# Designing a minibinder for the glycine cleavage system H protein

The target is the glycine cleavage system H protein: MKKYTKTHEWIDTDSGLVGITNHAQEELGDIVYVDLPEVGKEVKKGEVLLSIESVKAASDIYAPVSGKIVEVNSELDASPELVNEDAEGKGWLVKIEISNSDELNELLTEEEYKNFLESEGA

The starting binder is: QRYSREMARLSPEERRRIRREKRPDLERYMERVERRRAREGEGELTVRELRDALGEFYDQVVRAQQ

The two are predicted to dock like this:
């Protein structure tokens, strides 16, 4: 299942895949470059995981949980538009080996995230 | 495929710093590109054209700091 952050990241708790939400890609516009991190990098929840550059801005993407990056979506090197086309599927960014599963309890469910978006007025 | 050779040689932290610090310059650069294209009757930039323009901008910016 997916869990969500208020900064518009998602994590699939079964696979450890991480990406940005469809809402986030709509806000960013056309994505031209994804600055993928190196495999093996360790991150803490809330640290900068990577950056995305779009026609509108460069945006930092934050780690939803602490862990180790074990895979990156290398298709994004040639096809960053996959993030626009399928942000919550084929547009995944990294796979994290979760080091602290208790941090998942701090994240939003899909329903809570949708409610959060409505309160934001977008 | 790397859109900026000069940026690719920098650490991730340096790339983030440059993107943050040079964002206003990039915005002005892209406005000039878009204005020129509009005056010449050209359509909106494709994603590939945008990537190429951003790469050229960052190559120039990084080289100027060396």
């Amino acid at each position: 299942m997916k869990k969500y952050t208020k900064t518009h990241e998602w994590i699939d708790t079964d696979s450890g895949l991480v990406g940005i939400t469809n809402h986030a890609q709509e806000e960013l516009g056309d994505i031209v470059y994804v600055d993928l991190p190196e495999v093996g990098k360790e991150v803490k929840k809330g640290e900068v995981l990577l950056s995305i550059e779009s026609v509108k801005a460069a945006s930092d993407i934050y780690a939803p949980v602490s862990g180790k990056i074990v895979e990156v979506n290398s298709e994004l090197d040639a096809s960053p538009e996959l993030v626009n086309e399928d942000a919550e599927g084929k547009g995944w960014l990294v796979k994290i080996e979760i080091s602290n599963s208790d941090e998942l309890n701090e994240l939003l469910t899909e329903e809570e995230y949708k409610n959060f978006l409505e309160s934001e007025g977008a | 495929q790397r859109y900026s050779r000069e940026m690719a040689r920098l650490s991730p932290e340096e790339r983030r710093r440059i993107r943050r610090e040079k964002r206003p310059d990039l915005e002005r650069y892209m406005e000039r590109v878009e204005r020129r294209r509009a005056r010449e009757g050209e359509g909106e930039l494709t994603v590939r054209e945008l990537r190429d323009a951003l790469g050229e901008f960052y190559d120039q910016v990084v080289r100027a700091q060396q």

Every structure and binding outcome here is computed, and none has been measured.

## The binder helices and the target's acidic surface

The binder's Val47, in helix 3, rests against target Asp30, so what does V47H do? Computed binding is essentially unchanged, and the starting sequence remains the working design. His47 keeps the contact and also reaches target Glu81, to no evident benefit.

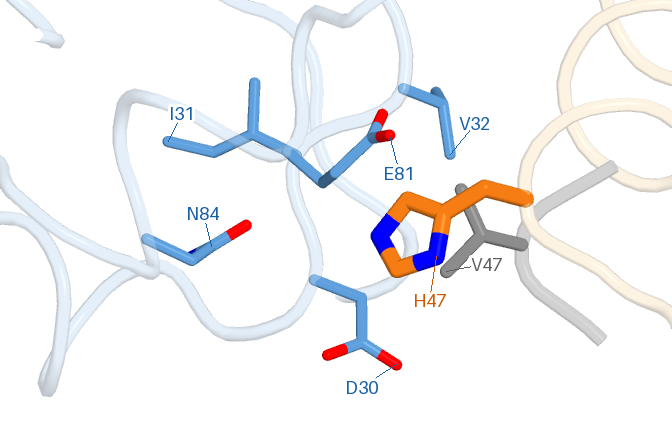
V47H near target Asp30 and Glu81, with the old side chain in gray, the new one in orange and target residues in blue. Throughout, dashed lines are the polar contacts of just the one model drawn; only those that persist from model to model count as bonds in the text.

In binder helix 2, Arg19 lies against target Asp35 and Ala58 and forms salt bridges with Asp35 and Glu53. How does R19M fare? Predicted binding stays about level, and the substitution is not kept. Met19 touches only Ala58, and binder Arg15, Arg16 and Val47 lose contacts. Binder Arg2, however, picks up target Tyr33 and Glu53, which may compensate.

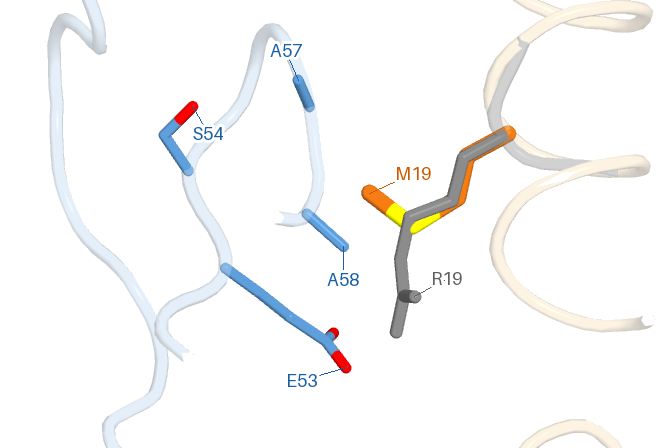
R19M near target Glu53 and Ala58, with the old binder laid onto the new pose.

What if R19V puts valine in that same spot by target Asp35 and Glu53? Computed binding goes down, and the variant cannot be placed reliably on the target. Methionine also lacks the charge, so the likely trouble is valine's short, branched shape, which reaches less far and suits helices poorly.

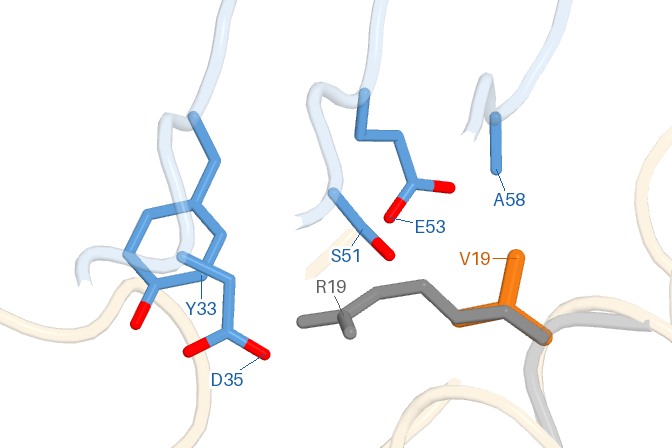
R19V superimposed on the earlier pose, near target Asp35, Glu53 and Ala58.

Binder Arg16 leans on target Val48; what follows from R16N? The variant is a poorer predicted binder, with no well-defined placement. Asparagine may be too short to reach the valine.

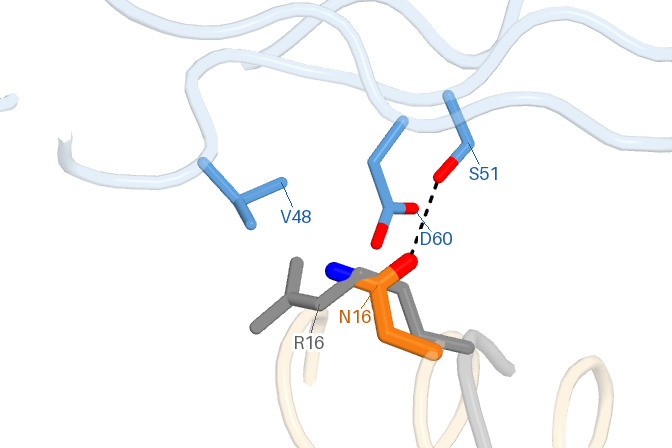
R16N beside target Val48, Ser51 and Asp60.

## Around target Val32 and Val55

The binder's Leu50 touches target Val55, its Arg51 touches Val32, and its Arg19 pairs with Asp35 and Glu53. What comes of R19E+L50F+R51P? The combination is predicted to weaken binding, and its position on the target is uncertain. Glutamate could repel the target's acids and proline could disrupt helix 3, but the effects cannot be separated.

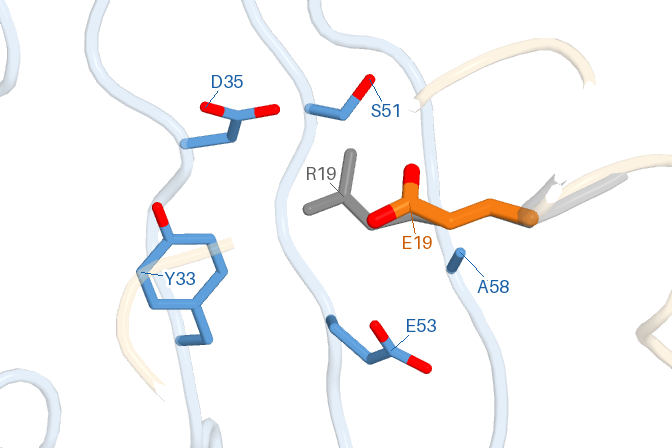
R19E overlaid on the earlier pose, near target Asp35 and Glu53.

And R2P+E49Q+L50Y, which changes the same leucine by target Val55, along with binder Arg2 and Glu49, neither in steady contact with the target? Computed binding goes up sharply, and this becomes the working design. Tyr50 spans target Val32 and Val55, Pro2 grazes target Tyr33, and Gln49 makes no lasting contact. Binder Tyr3 and Arg19 also settle against target Glu53. A broad ring covering both valines is a plausible cause, though no variant tests it alone.

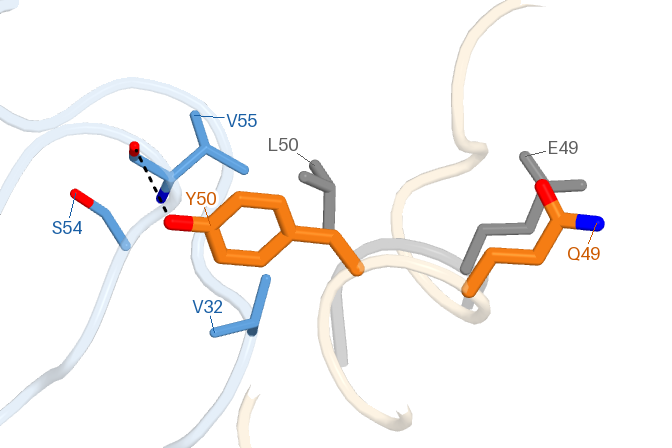
L50Y and E49Q, shown with target Val32, Ser54 and Val55.

## The target stretch from Val48 to Asp60

In the working design, Arg16 touches target Val48 and forms a salt bridge with Asp60. What is the effect of R16K? The variant is predicted to bind much more weakly and has no dependable pose. Lysine keeps the charge, so arginine's longer reach or flat guanidinium group probably matters.

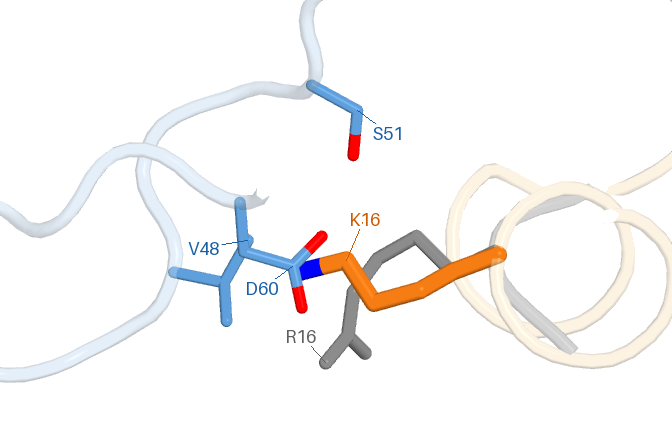
R16K laid onto the earlier pose, beside target Val48 and Asp60.

Binder Tyr58 lies against target Glu53 and hydrogen-bonds to it. Where does Y58K lead? Computed binding drops steeply, leaving no clear arrangement of the complex. A positive charge apparently cannot replace the ring and hydroxyl, even beside an acid.

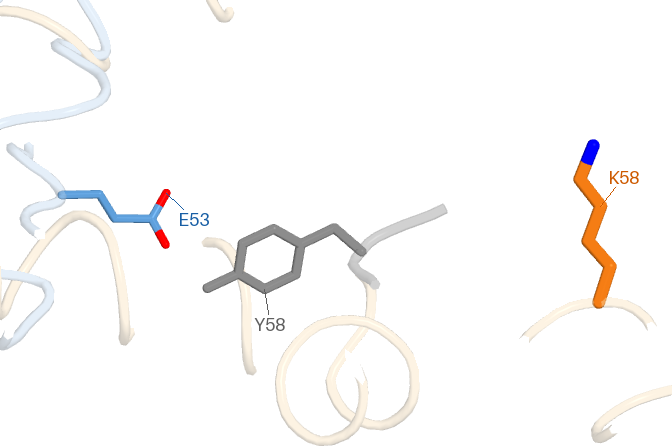
Y58K superimposed on the earlier pose, with target Glu53.

Binder Leu54 also sits against target Glu53, so what about L54Y? This variant is a far better predicted binder and becomes the working design. Tyr54 keeps the contact, adds target Val32 and hydrogen-bonds to the backbone of target Ser54, as binder Arg23 now does too. The added packing and polar bonds seem to outweigh the loss of binder Arg19's contact with target Ala58 and binder Arg51's hydrogen bond to the Val32 backbone.

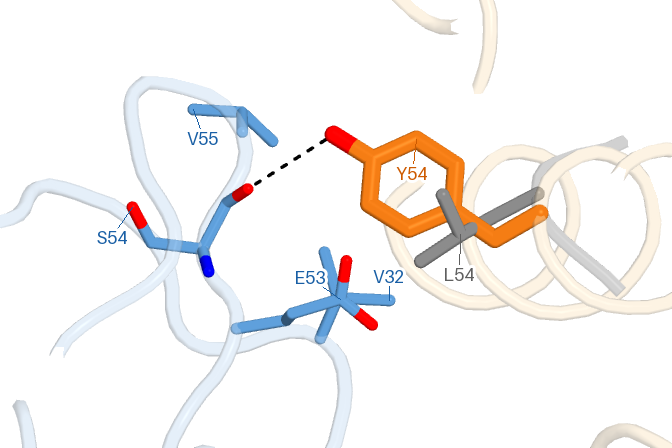
L54Y among target Val32, Glu53, Ser54 and Val55.

Binder Arg23 pairs with target Glu53, touches Ala57 and hydrogen-bonds to the backbone from Ser54 to Lys56. The binder's Arg16 meets target Val48 and Asp60, and its Tyr50 covers Val32 and Val55. What happens with R16W+R23F+Y50N? The set is computed to be strongly unfavorable, and no trustworthy pose emerges. Phenylalanine cannot supply Arg23's polar bonds, although either accompanying substitution may also contribute.

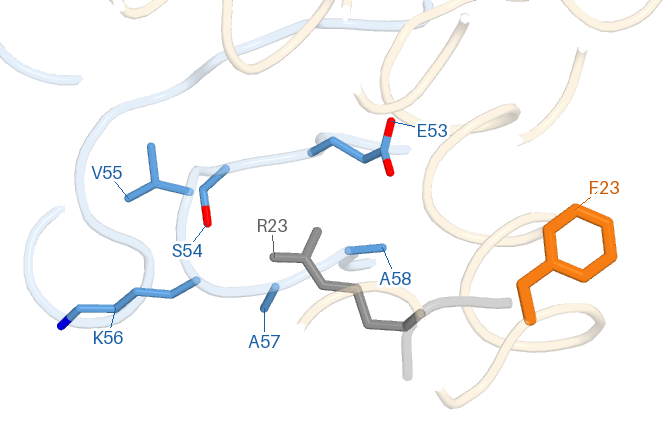
R23F overlaid on the earlier pose, along target Glu53 to Ala58.

With binder Tyr54 touching target Val32, Glu53 and Ser54, how does Y54R compare? It is predicted to weaken binding greatly, and its contacts are uncertain. Arginine could in principle pair with Glu53, but this site appears to prefer an uncharged packing surface, as leucine and tyrosine provide.

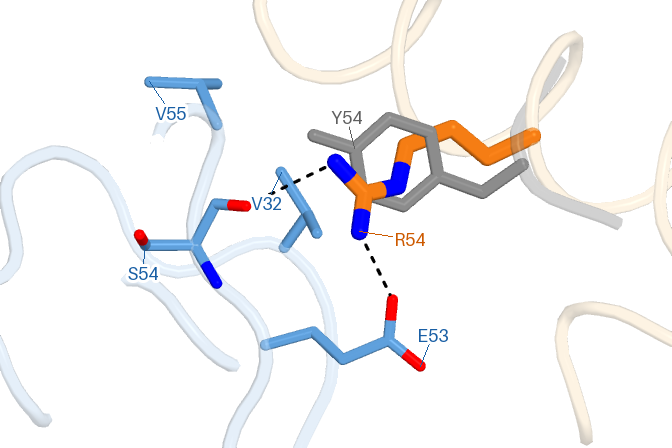
Y54R near target Val32, Glu53 and Ser54.

Binder Arg19 still bridges target Asp35 and Glu53; what does R19N do? Computed binding falls a long way, and the binder finds no settled position. As with valine, a short side chain probably cannot span the gap that arginine and methionine cross.

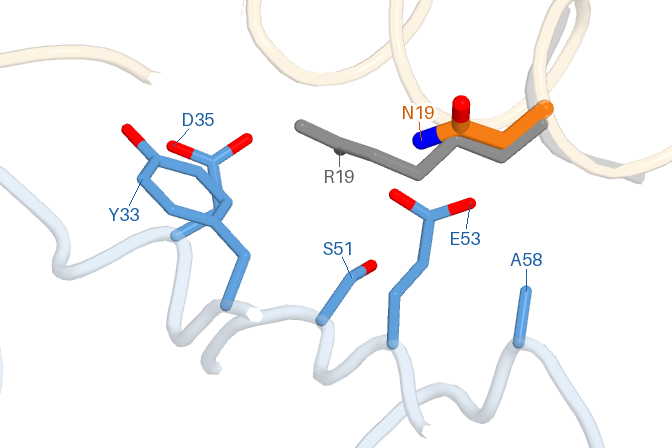
R19N laid onto the earlier pose, near target Asp35 and Glu53.

Binder Glu27, in helix 2, only brushes target Lys56. What should we expect from E27D? The variant is a much poorer predicted binder. Asp27 has no steady target contact, binder Tyr3 loses its hold on target Glu53, and binder Tyr54 moves its hydrogen bond from target Ser54 to Glu53. Aspartate's lower helix propensity might shift the interface, but the local contact does not explain so large an effect.

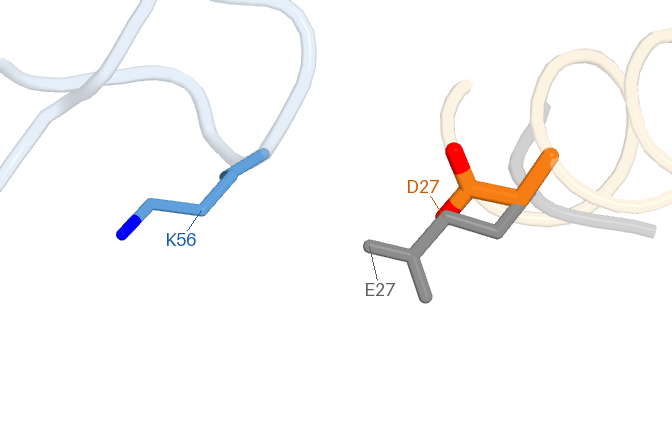
E27D beside target Lys56.

## Across both helices and the N-terminal loop

The binder's Arg15 forms a salt bridge with target Asp35, while its Val47 and Arg51 touch Asp30 and Val32, respectively. How does R15H+V47R+R51W turn out? It is predicted to bind far more weakly, without a reliable pose. A lost salt bridge or crowding by the larger side chains could be responsible.

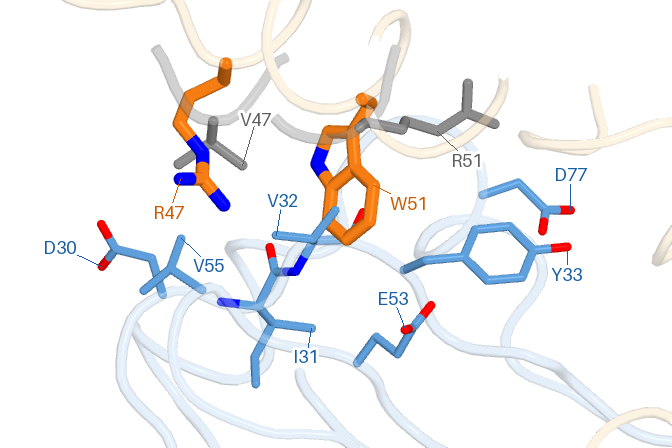
V47R and R51W superimposed on the earlier pose, near target Asp30 and Val32.

What of R23L+Y50N+R51V, which changes the binder arginine along target Glu53 to Ala57 and the binder residues lying over Val32 and Val55? Computed binding goes down heavily, and the placement is unresolved. Leucine's side chain cannot hydrogen-bond, and the smaller residues probably cover the valines less well, though the share of each is unknown.

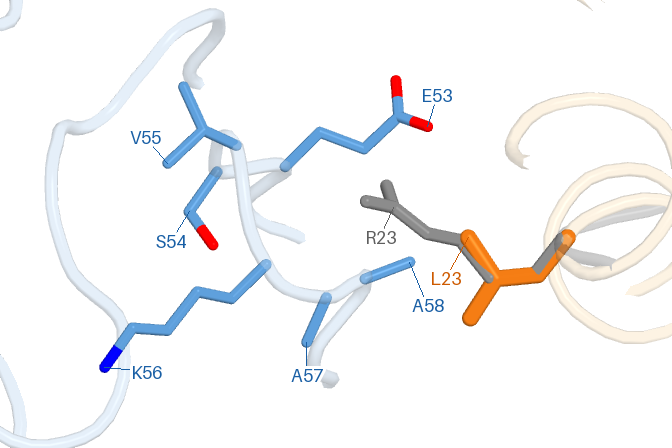
R23L overlaid on the earlier pose, along target Glu53 to Ala58.

R16P+Y50K+Y58G changes the binder's contacts with target Val48 and Asp60, with Val32 and Val55, and with Glu53. Which way does it go? It is computed to be highly unfavorable and yields no convincing complex. Proline and glycine may destabilize their helices, while lysine would bring charge to a nonpolar patch.

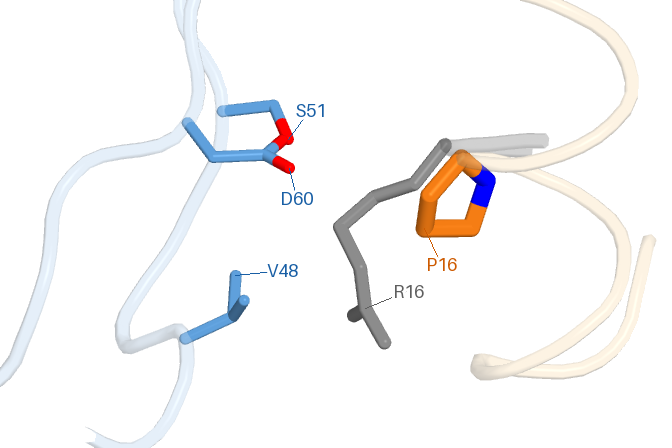
R16P laid onto the earlier pose, beside target Val48 and Asp60.

In the binder's N-terminal loop, Tyr3 rests on target Tyr33 and Glu53 and hydrogen-bonds to the latter. What does Y3F do? Predicted binding is much weaker. Phe3 retains only Tyr33, binder Arg19 loses its salt bridge to Glu53, and binder Tyr50 leaves target Val32. New hydrogen bonds from binder Arg51 and Tyr54 to the target backbone do not appear to compensate, suggesting that the hydroxyl helps organize the interface around Glu53.

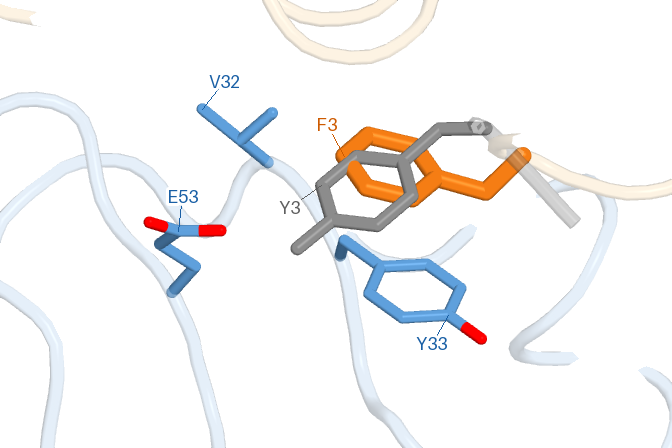
Y3F with target Val32, Tyr33 and Glu53.

## The whole interface

The best predicted binder overall carries R2P+E49Q+L50Y+L54Y and is computed to bind far more tightly than the start: QPYSREMARLSPEERRRIRREKRPDLERYMERVERRRAREGEGELTVRQYRDAYGEFYDQVVRAQQ

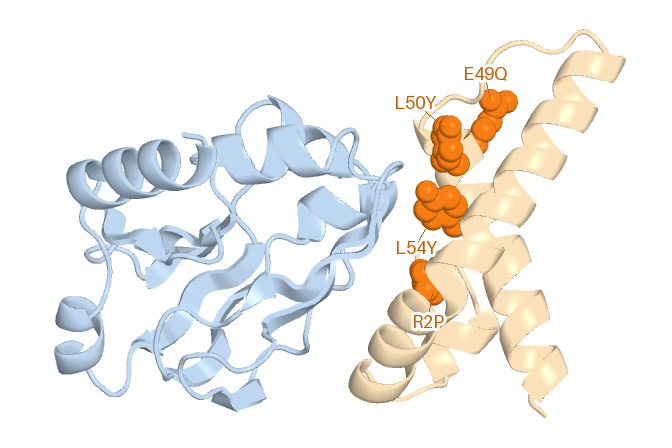
The final complex, with the target in pale blue, the binder in pale orange and side chains that differ from the start as orange spheres.

The predictions favor a binder that offers this target arginines and tyrosines. On helix 2, Arg15 and Arg19 pair with target Asp35, Arg19 and Arg23 with target Glu53, and Arg20 with target Asp60. Arg23 also bonds to the target backbone from Ser54 to Lys56, and Arg16 lies over target Val48 and Asp60. Length and shape seem to matter beyond charge: lysine does not replace Arg16, whereas methionine is tolerated at position 19 in the starting design.

Tyrosines are favored where packing and hydrogen bonding meet. Binder Tyr3 and Tyr58 bond to target Glu53, and Tyr54, the clearest single gain, joins packing on target Val32 with a bond to the Ser54 backbone. Binder Tyr50 covers target Val32 and Val55, with Val47 and Arg51 adding contacts nearby.

The predictions argue against short side chains at binder positions 16 and 19, positive charge at 54 or 58, removing the Tyr3 hydroxyl, and shortening Glu27. Proline or glycine within the helices and nonpolar replacements for Arg23 also look unfavorable, though that evidence comes only from combined substitutions.